# Design review: a minibinder for a lipocalin-like protein

The target is a lipocalin-like domain-containing protein from Bacteria candidate phyla.

Target sequence: MSKTGDWQGTWTIDYLTWTGDRNQGVVILDDERCLSGSDALYRYSGRYTVRDRTLLCDGVEMTPANGCRVTPWGEEASACQVVLWGRRAGAAIEGMMINPGNPHLRFRMTRQTS

Starting binder sequence: SFESKIIRFTIRYEGKNVPVSIDPIIDEDEPEIFVVVSAQGKSKNKTIPLSEDPDLEIYKLLLELLQ

The predicted pose of the binder on its target:
């Protein structure tokens, strides 16, 4: 298992939903390998692992919030699970948000300084 | 850069038609493939080195999902 110290902290996340909305939010990677965060439409909860320059978040639960009643793919649901897979270059991670059976969404995370 | 393409098909398993999706991500800069396989409302994922047989490893994941 790789050390997570270089990965821990607060990140801005950006992605486009399948329906064309740009969502920007905050993701926190903590010292217990947990991922949490939110954007204007969703709250995030899950776990993360890192290997070399790869971030893998298997089974991230996205829960609609603030009156949102649909997933990023426009499907009505009280929650959905996604896999985040991405590669880091410096202070940025680019990758895919995967919900099985749906088209992949690209995401970008950018490290914040606290 | 990444390439990805969802692959969908249906298999016959234990008398049922079971929809399957395979979601590979290929990073042309790395000698590996990341794949998510899903069936019956469940999914599994794996990073498969190109030194291995990706088709065999995907098949193994599918069998695990169907159990």

All structures here are computed, and every effect on binding is a prediction rather than a measurement.

## Around the target's W85, R87 and P100

The first candidate carries I25L, in the binder's second strand, and ranks worse than the starting design. I25 lies against the target's W85, M96 and I98, whereas the leucine version cannot be placed reliably on the target. The two side chains are equal in size, so shape probably matters: isoleucine branches next to the backbone, which suits a strand and may fit this hydrophobic patch more closely.

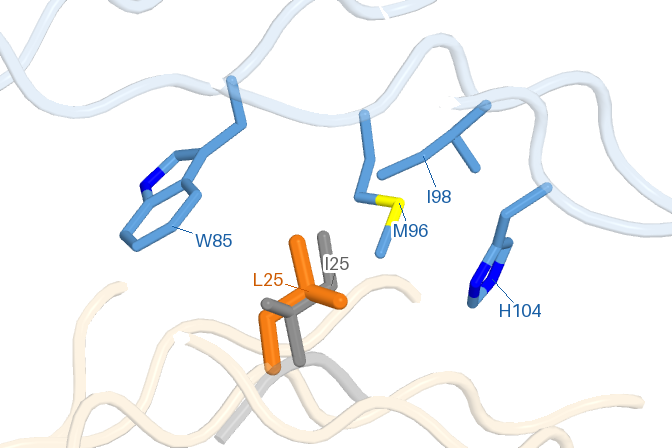
I25L beside target W85, M96, I98 and H104, with the old side chain in gray, the new one in orange and target residues in blue. Here and below, any dashes link polar atoms that lie close in one sampled model; some don't hold up in repeat predictions, and the text doesn't count them.

With E30D, in the loop after the binder's second strand, predicted affinity is lower. E30 rests against the target's R87 and forms a salt bridge with it. Aspartate keeps the charge but is one methylene shorter and may reach the arginine less easily, although the new complex is too uncertain to show this.

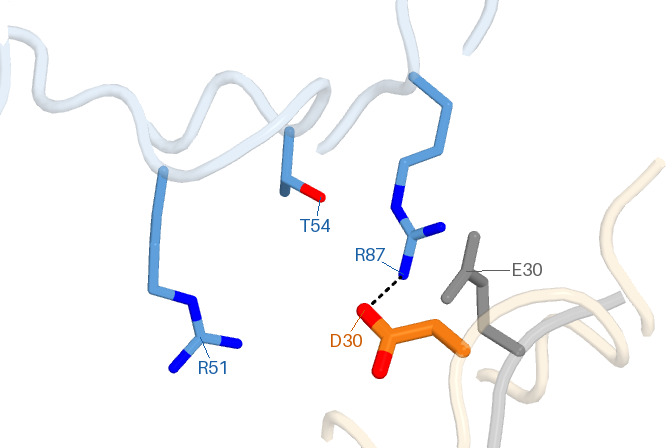
E30D with target R51, T54 and R87.

Pairing F2N in the first strand with I25S is predicted to diminish binding. The binder's F2 covers target W85, R87, E94 and G95, and shares W85 with the binder's I25. No dependable binding mode emerges with small polar residues at both positions. Lost hydrophobic packing is the likely cause, but the share due to each substitution is unknown.

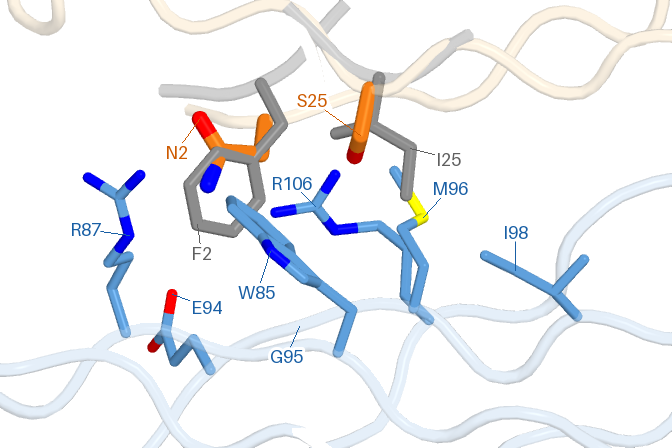
F2N and I25S laid onto the earlier design's pose, near target W85, R87, E94, M96 and I98.

F2Y also ranks worse than the incumbent, which is still the starting design. Tyrosine retains the ring that meets the target's W85 and G95, yet its model has no well-defined placement. One reading is that the site suits a purely nonpolar ring and lacks room or a partner for the added hydroxyl.

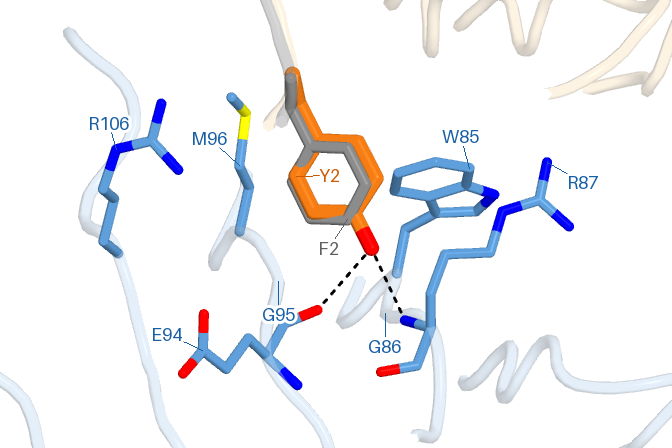
F2Y among target W85, R87, E94, G95, M96 and R106.

The modelled interaction gets weaker with S43D, in the binder's fourth strand. S43 only grazes the target's P100, and the aspartate candidate gives no trustworthy geometry, so contacts do not explain the result. A negative charge may be unwelcome on a strand that passes the target's D58.

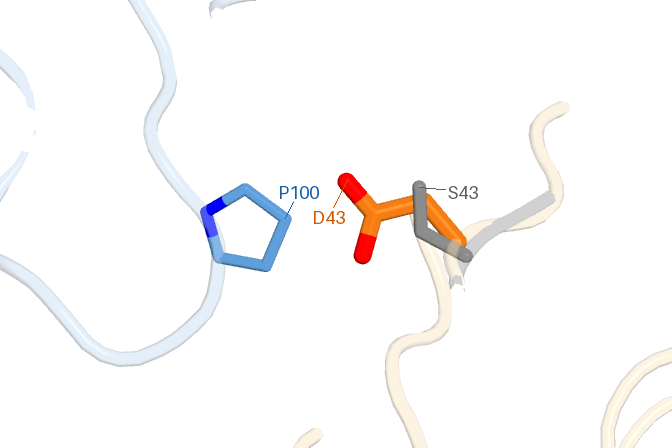
S43D laid onto the earlier design's pose, beside target P100.

D27N, in the second strand, is predicted to bind worse. The binder's D27 forms a salt bridge with target R87, and asparagine offers nearly the same shape without the charge. Its contacts cannot be read reliably, but the comparison suggests that the charge itself is useful.

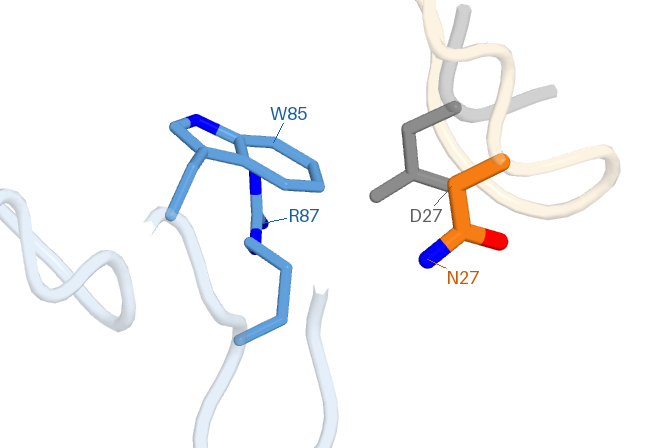
D27N with target W85 and R87.

Substituting I25M lowers predicted affinity. Methionine is hydrophobic enough for the target's W85, M96 and I98, but the model does not settle on a placement. Like leucine, it lacks isoleucine's branch near the backbone, which again suggests that hydrophobicity alone is insufficient here.

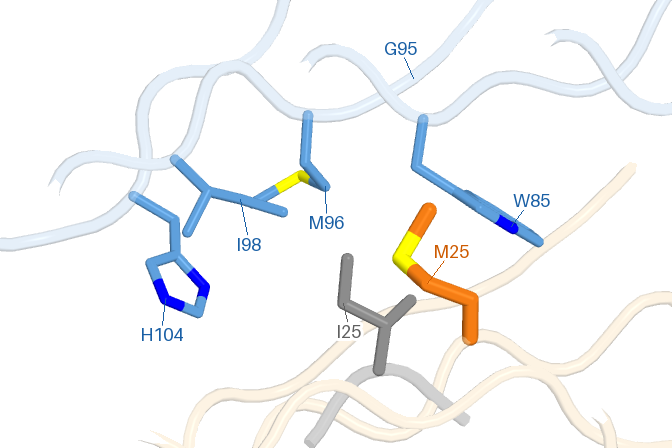
I25M against target W85, G95, M96, I98 and H104.

A candidate combining E30N in the loop with N45A in the fourth strand ranks worse. The first substitution removes the charge that pairs with target R87, and the second removes the amide that hydrogen bonds to target D58. Either loss could matter, and the resulting complex is uncertain. The starting design remains the incumbent.

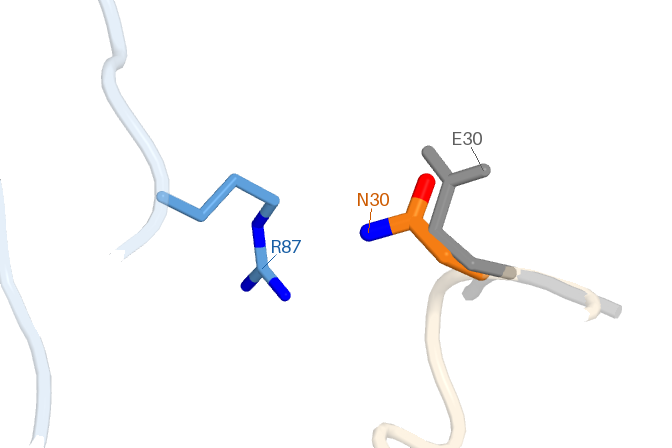
E30N beside target R87.

## The first strand and the target's G101–H104 loop

I6V, in the binder's first strand, ranks far better and becomes the incumbent. I6 makes only glancing contact with target N102, while V6 sits against target G101 and H104. On the second strand, the binder's D23 also gains packing with target I98 and a hydrogen bond to the backbone of target G101. Removing one methyl group plausibly lets the binder's sheet settle closer to this loop while keeping a branched residue suited to a strand.

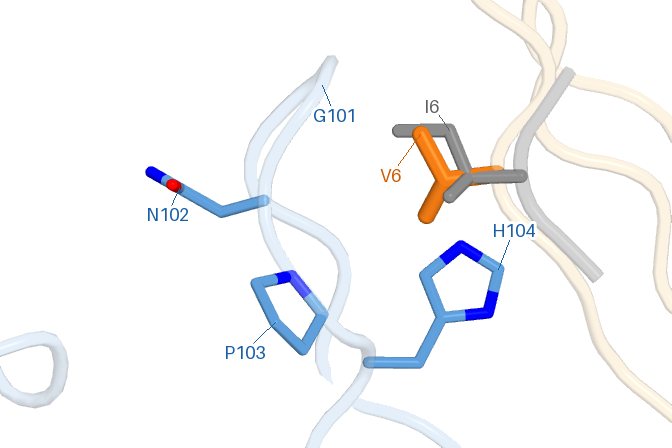
I6V beside target G101, N102, P103 and H104.

S4N together with V6I makes the modelled interaction much weaker. In the incumbent, S4 both touches and hydrogen bonds to target H104, and V6 meets the same loop. The candidate has no credible docked arrangement. Reversing I6V could account for the drop by itself, so this says little about asparagine at position 4.

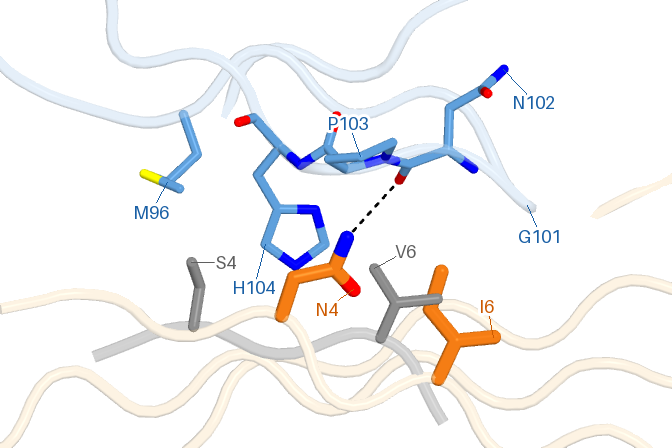
S4N and V6I with target M96 and the G101–H104 loop.

Predicted affinity is far lower with S4P. Proline has no hydroxyl to replace serine's hydrogen bond to target H104, and it lacks the backbone NH used in strand pairing. Both the contact and the binder's first strand may suffer, though the model is too unsure to distinguish these effects.

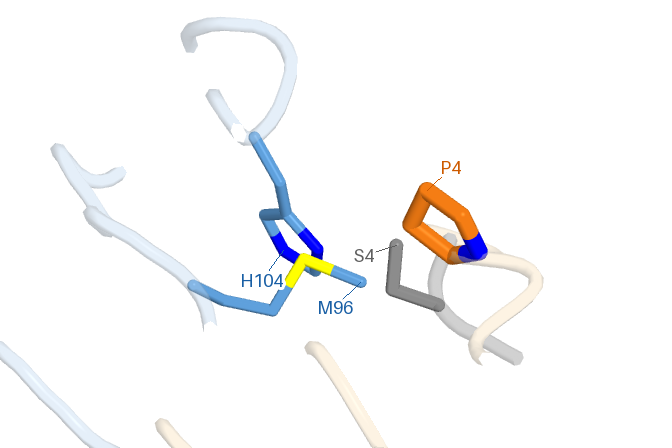
S4P near target M96 and H104.

## The fourth strand and the target's D58

Introducing S43H and N45T together is predicted to boost binding, and both join V6 in the incumbent. Where S43 merely brushes target P100, H43 hydrogen bonds to the side chain and backbone of target D58 and leans on target V83. T45 preserves the hydrogen bond that N45 makes to D58 and adds packing against D58 and V83. Both new side chains combine a polar group with a packing surface, which seems to suit an acid lying near a valine, but neither is tested alone.

Contacts also shift elsewhere. The binder's F2 exchanges target R87 for R106, its S4 reaches target M96, and its D27 reaches target W85. Meanwhile, binder V6 and D23 lose their contacts with target G101.

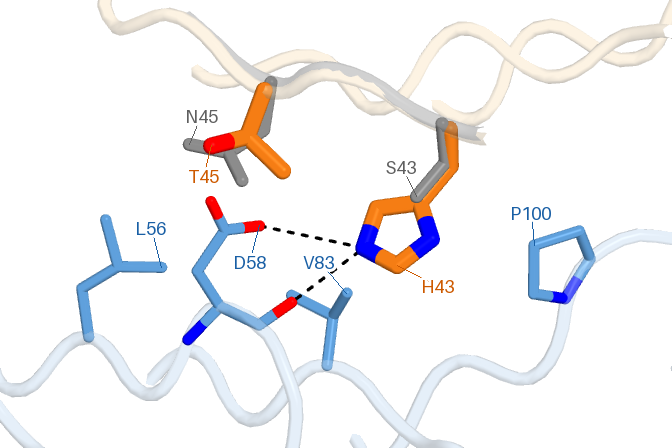
S43H and N45T with target L56, D58, V83 and P100.

## The hydrophobic face and its charged rim

The candidate with S4E and the third-strand substitution E32M is predicted to bind far worse. E4 keeps serine's contacts with target M96 and H104, including the hydrogen bond. M32, however, scarcely reaches target R51, with which E32 forms a salt bridge. The binder's E30 also comes near the like-charged target D52, and its D27 stops packing against target R87. These changes point toward poorer charge pairing at the rim, without clearing S4E.

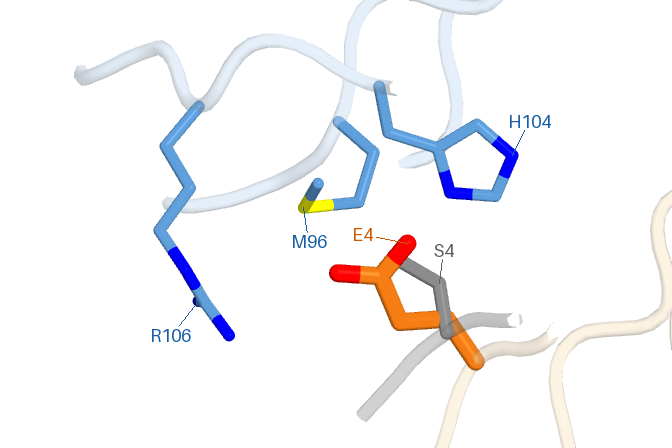
S4E with target M96, H104 and R106.

F2T sharply lowers predicted affinity. The incumbent's F2 spans target W85, E94, G95, M96 and R106, while threonine reaches only W85. Packing of binder S4 against target M96, and of binder D27 against target R87, disappears too. The broad ring therefore appears to seat its neighbours as well as covering its own site.

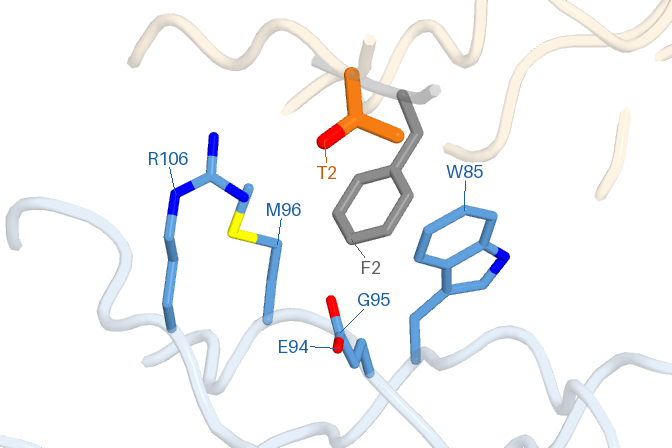
F2T among target W85, E94, G95, M96 and R106.

With I25G, the design ranks far worse. Glycine removes the side chain that covers target W85, M96 and I98, and no reliable complex is predicted. A gap in the interface and a more flexible strand are both plausible causes, consistent with the earlier preference for isoleucine.

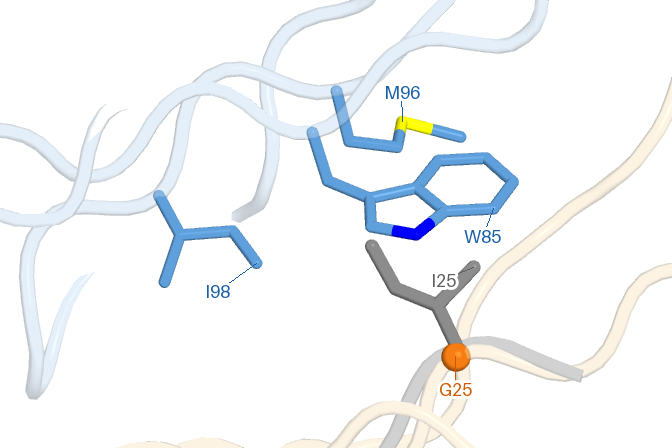
I25G laid onto the earlier design's pose, facing target W85, M96 and I98.

Combining S38F in the third strand with T45Y in the fourth greatly weakens the modelled interaction. F38 extends serine's contact with target P100 to I98 and N99. Y45 touches target L56 and D58 but gives up threonine's hydrogen bond to D58 and its contact with V83. The binder's F34 and V36 also lose target V83, and its D27 loses target W85. One or both of the bulky rings may prop the surfaces apart, gaining local contacts at the expense of central ones.

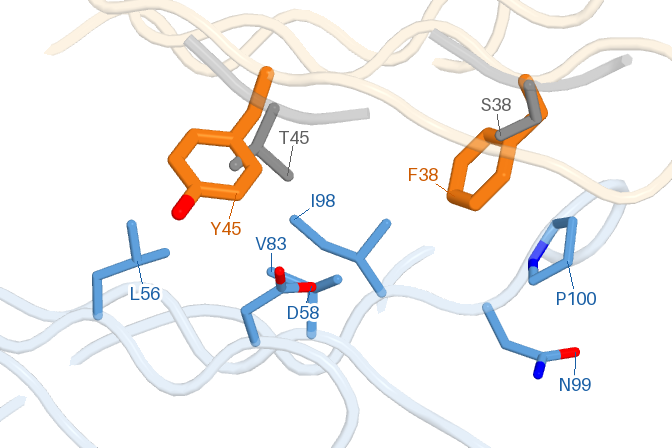
S38F and T45Y with target L56, D58, V83, I98, N99 and P100.

D27E with E32S is predicted to diminish binding severely. Binder D27 lies against target W85 and R87 and pairs with the arginine's charge, while binder E32 pairs with target R51. The candidate lengthens one acid and removes the other, leaving its position on the target unresolved. Losing the R51 salt bridge would fit the result with E32M, but neither candidate isolates position 32.

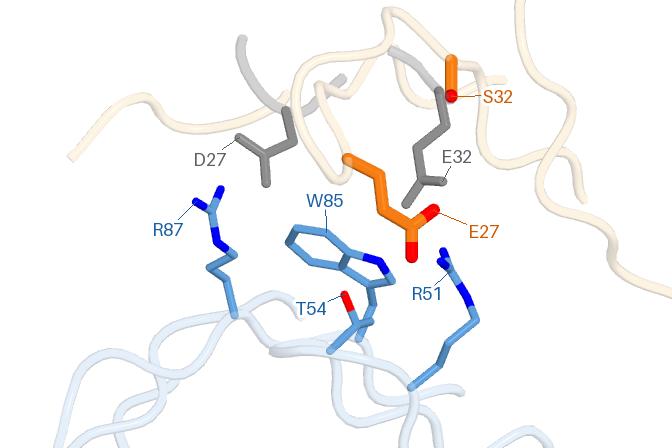
D27E and E32S laid onto the earlier design's pose, near target R51, T54, W85 and R87.

F34M, in the third strand, ranks far worse than the incumbent. The binder's F34 bridges target L56, V83 and W85, and the methionine version yields no convincing placement. A slim, flexible chain probably cannot replace the flat, rigid surface of the ring.

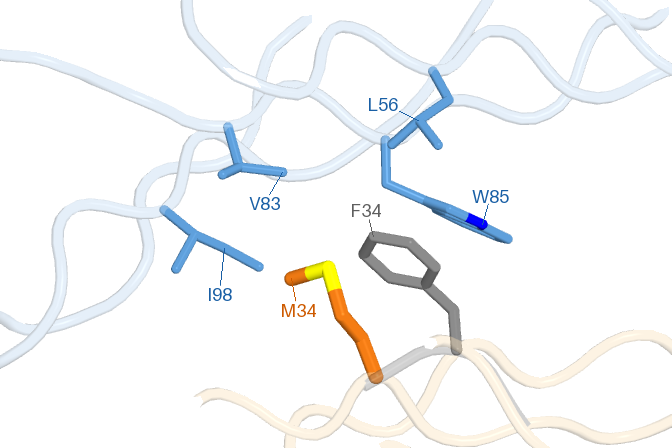
F34M laid onto the earlier design's pose, with target L56, V83, W85 and I98.

## The second strand's backbone

P24L raises predicted affinity and is carried forward. The binder's P24 has no consistent target contact and L24 only skims target H104, so direct contacts hardly explain the gain. Farther along the chain, binder D29 begins to pack against target R87. Replacing proline may let the strand adopt a more regular shape between D23 and I25, both of which meet the target.

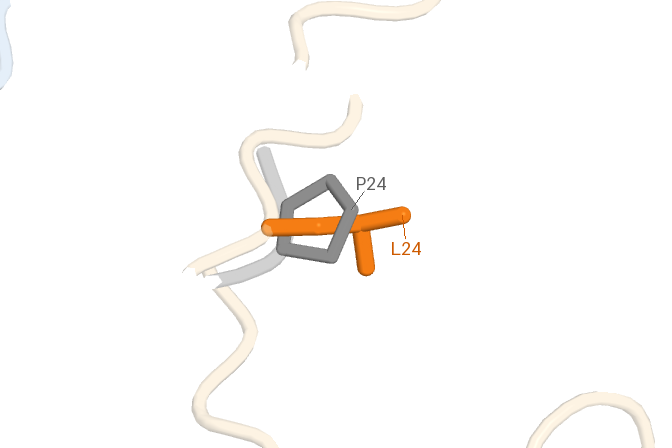
P24L, with no target residue close enough to be drawn.

## The whole interface

The best design overall carries I6V, P24L, S43H and N45T, and ranks far better than the starting design.

Final binder sequence: SFESKVIRFTIRYEGKNVPVSIDLIIDEDEPEIFVVVSAQGKHKTKTIPLSEDPDLEIYKLLLELLQ

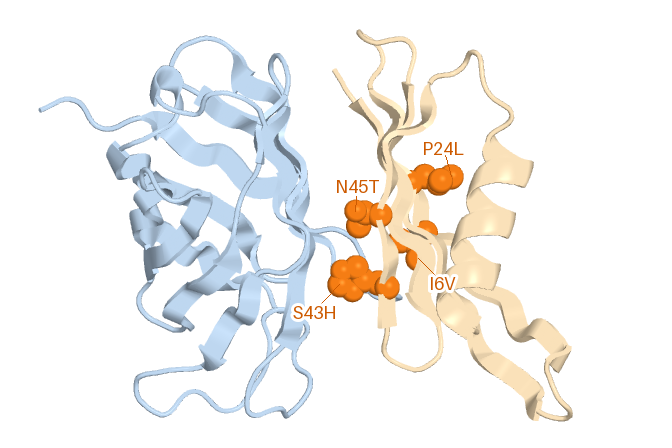
The final complex, with the target in pale blue, the binder in pale orange and side chains that differ from the start as orange spheres.

The predictions favor a binder sheet with closely fitted hydrophobic residues over the target's L56, V83, W85, M96 and I98. That means phenylalanine at binder positions 2 and 34 and isoleucine at 25, all touching target W85, with binder V36 alongside. Even near relatives, such as tyrosine at 2 or leucine at 25, rank worse.

Facing the target's G101–H104 loop, they favor small side chains, with serine at binder position 4 and valine at 6. In the final model, binder R8 and S21 hydrogen bond to the backbone of target G101, and binder S4 and D23 to target H104. At the rim, the favored design uses acids, pairing binder D27 and D29 with target R87 and binder E32 with target R51. Opposite target D58 and V83, the preferred combination is binder H43 with T45.

The predictions argue against shrinking the hydrophobic anchors, neutralizing the rim acids, shortening binder E30 or placing aspartate at 43. They also disfavor bulky rings at binder positions 38 and 45 together, and proline at strand positions 4 and 24.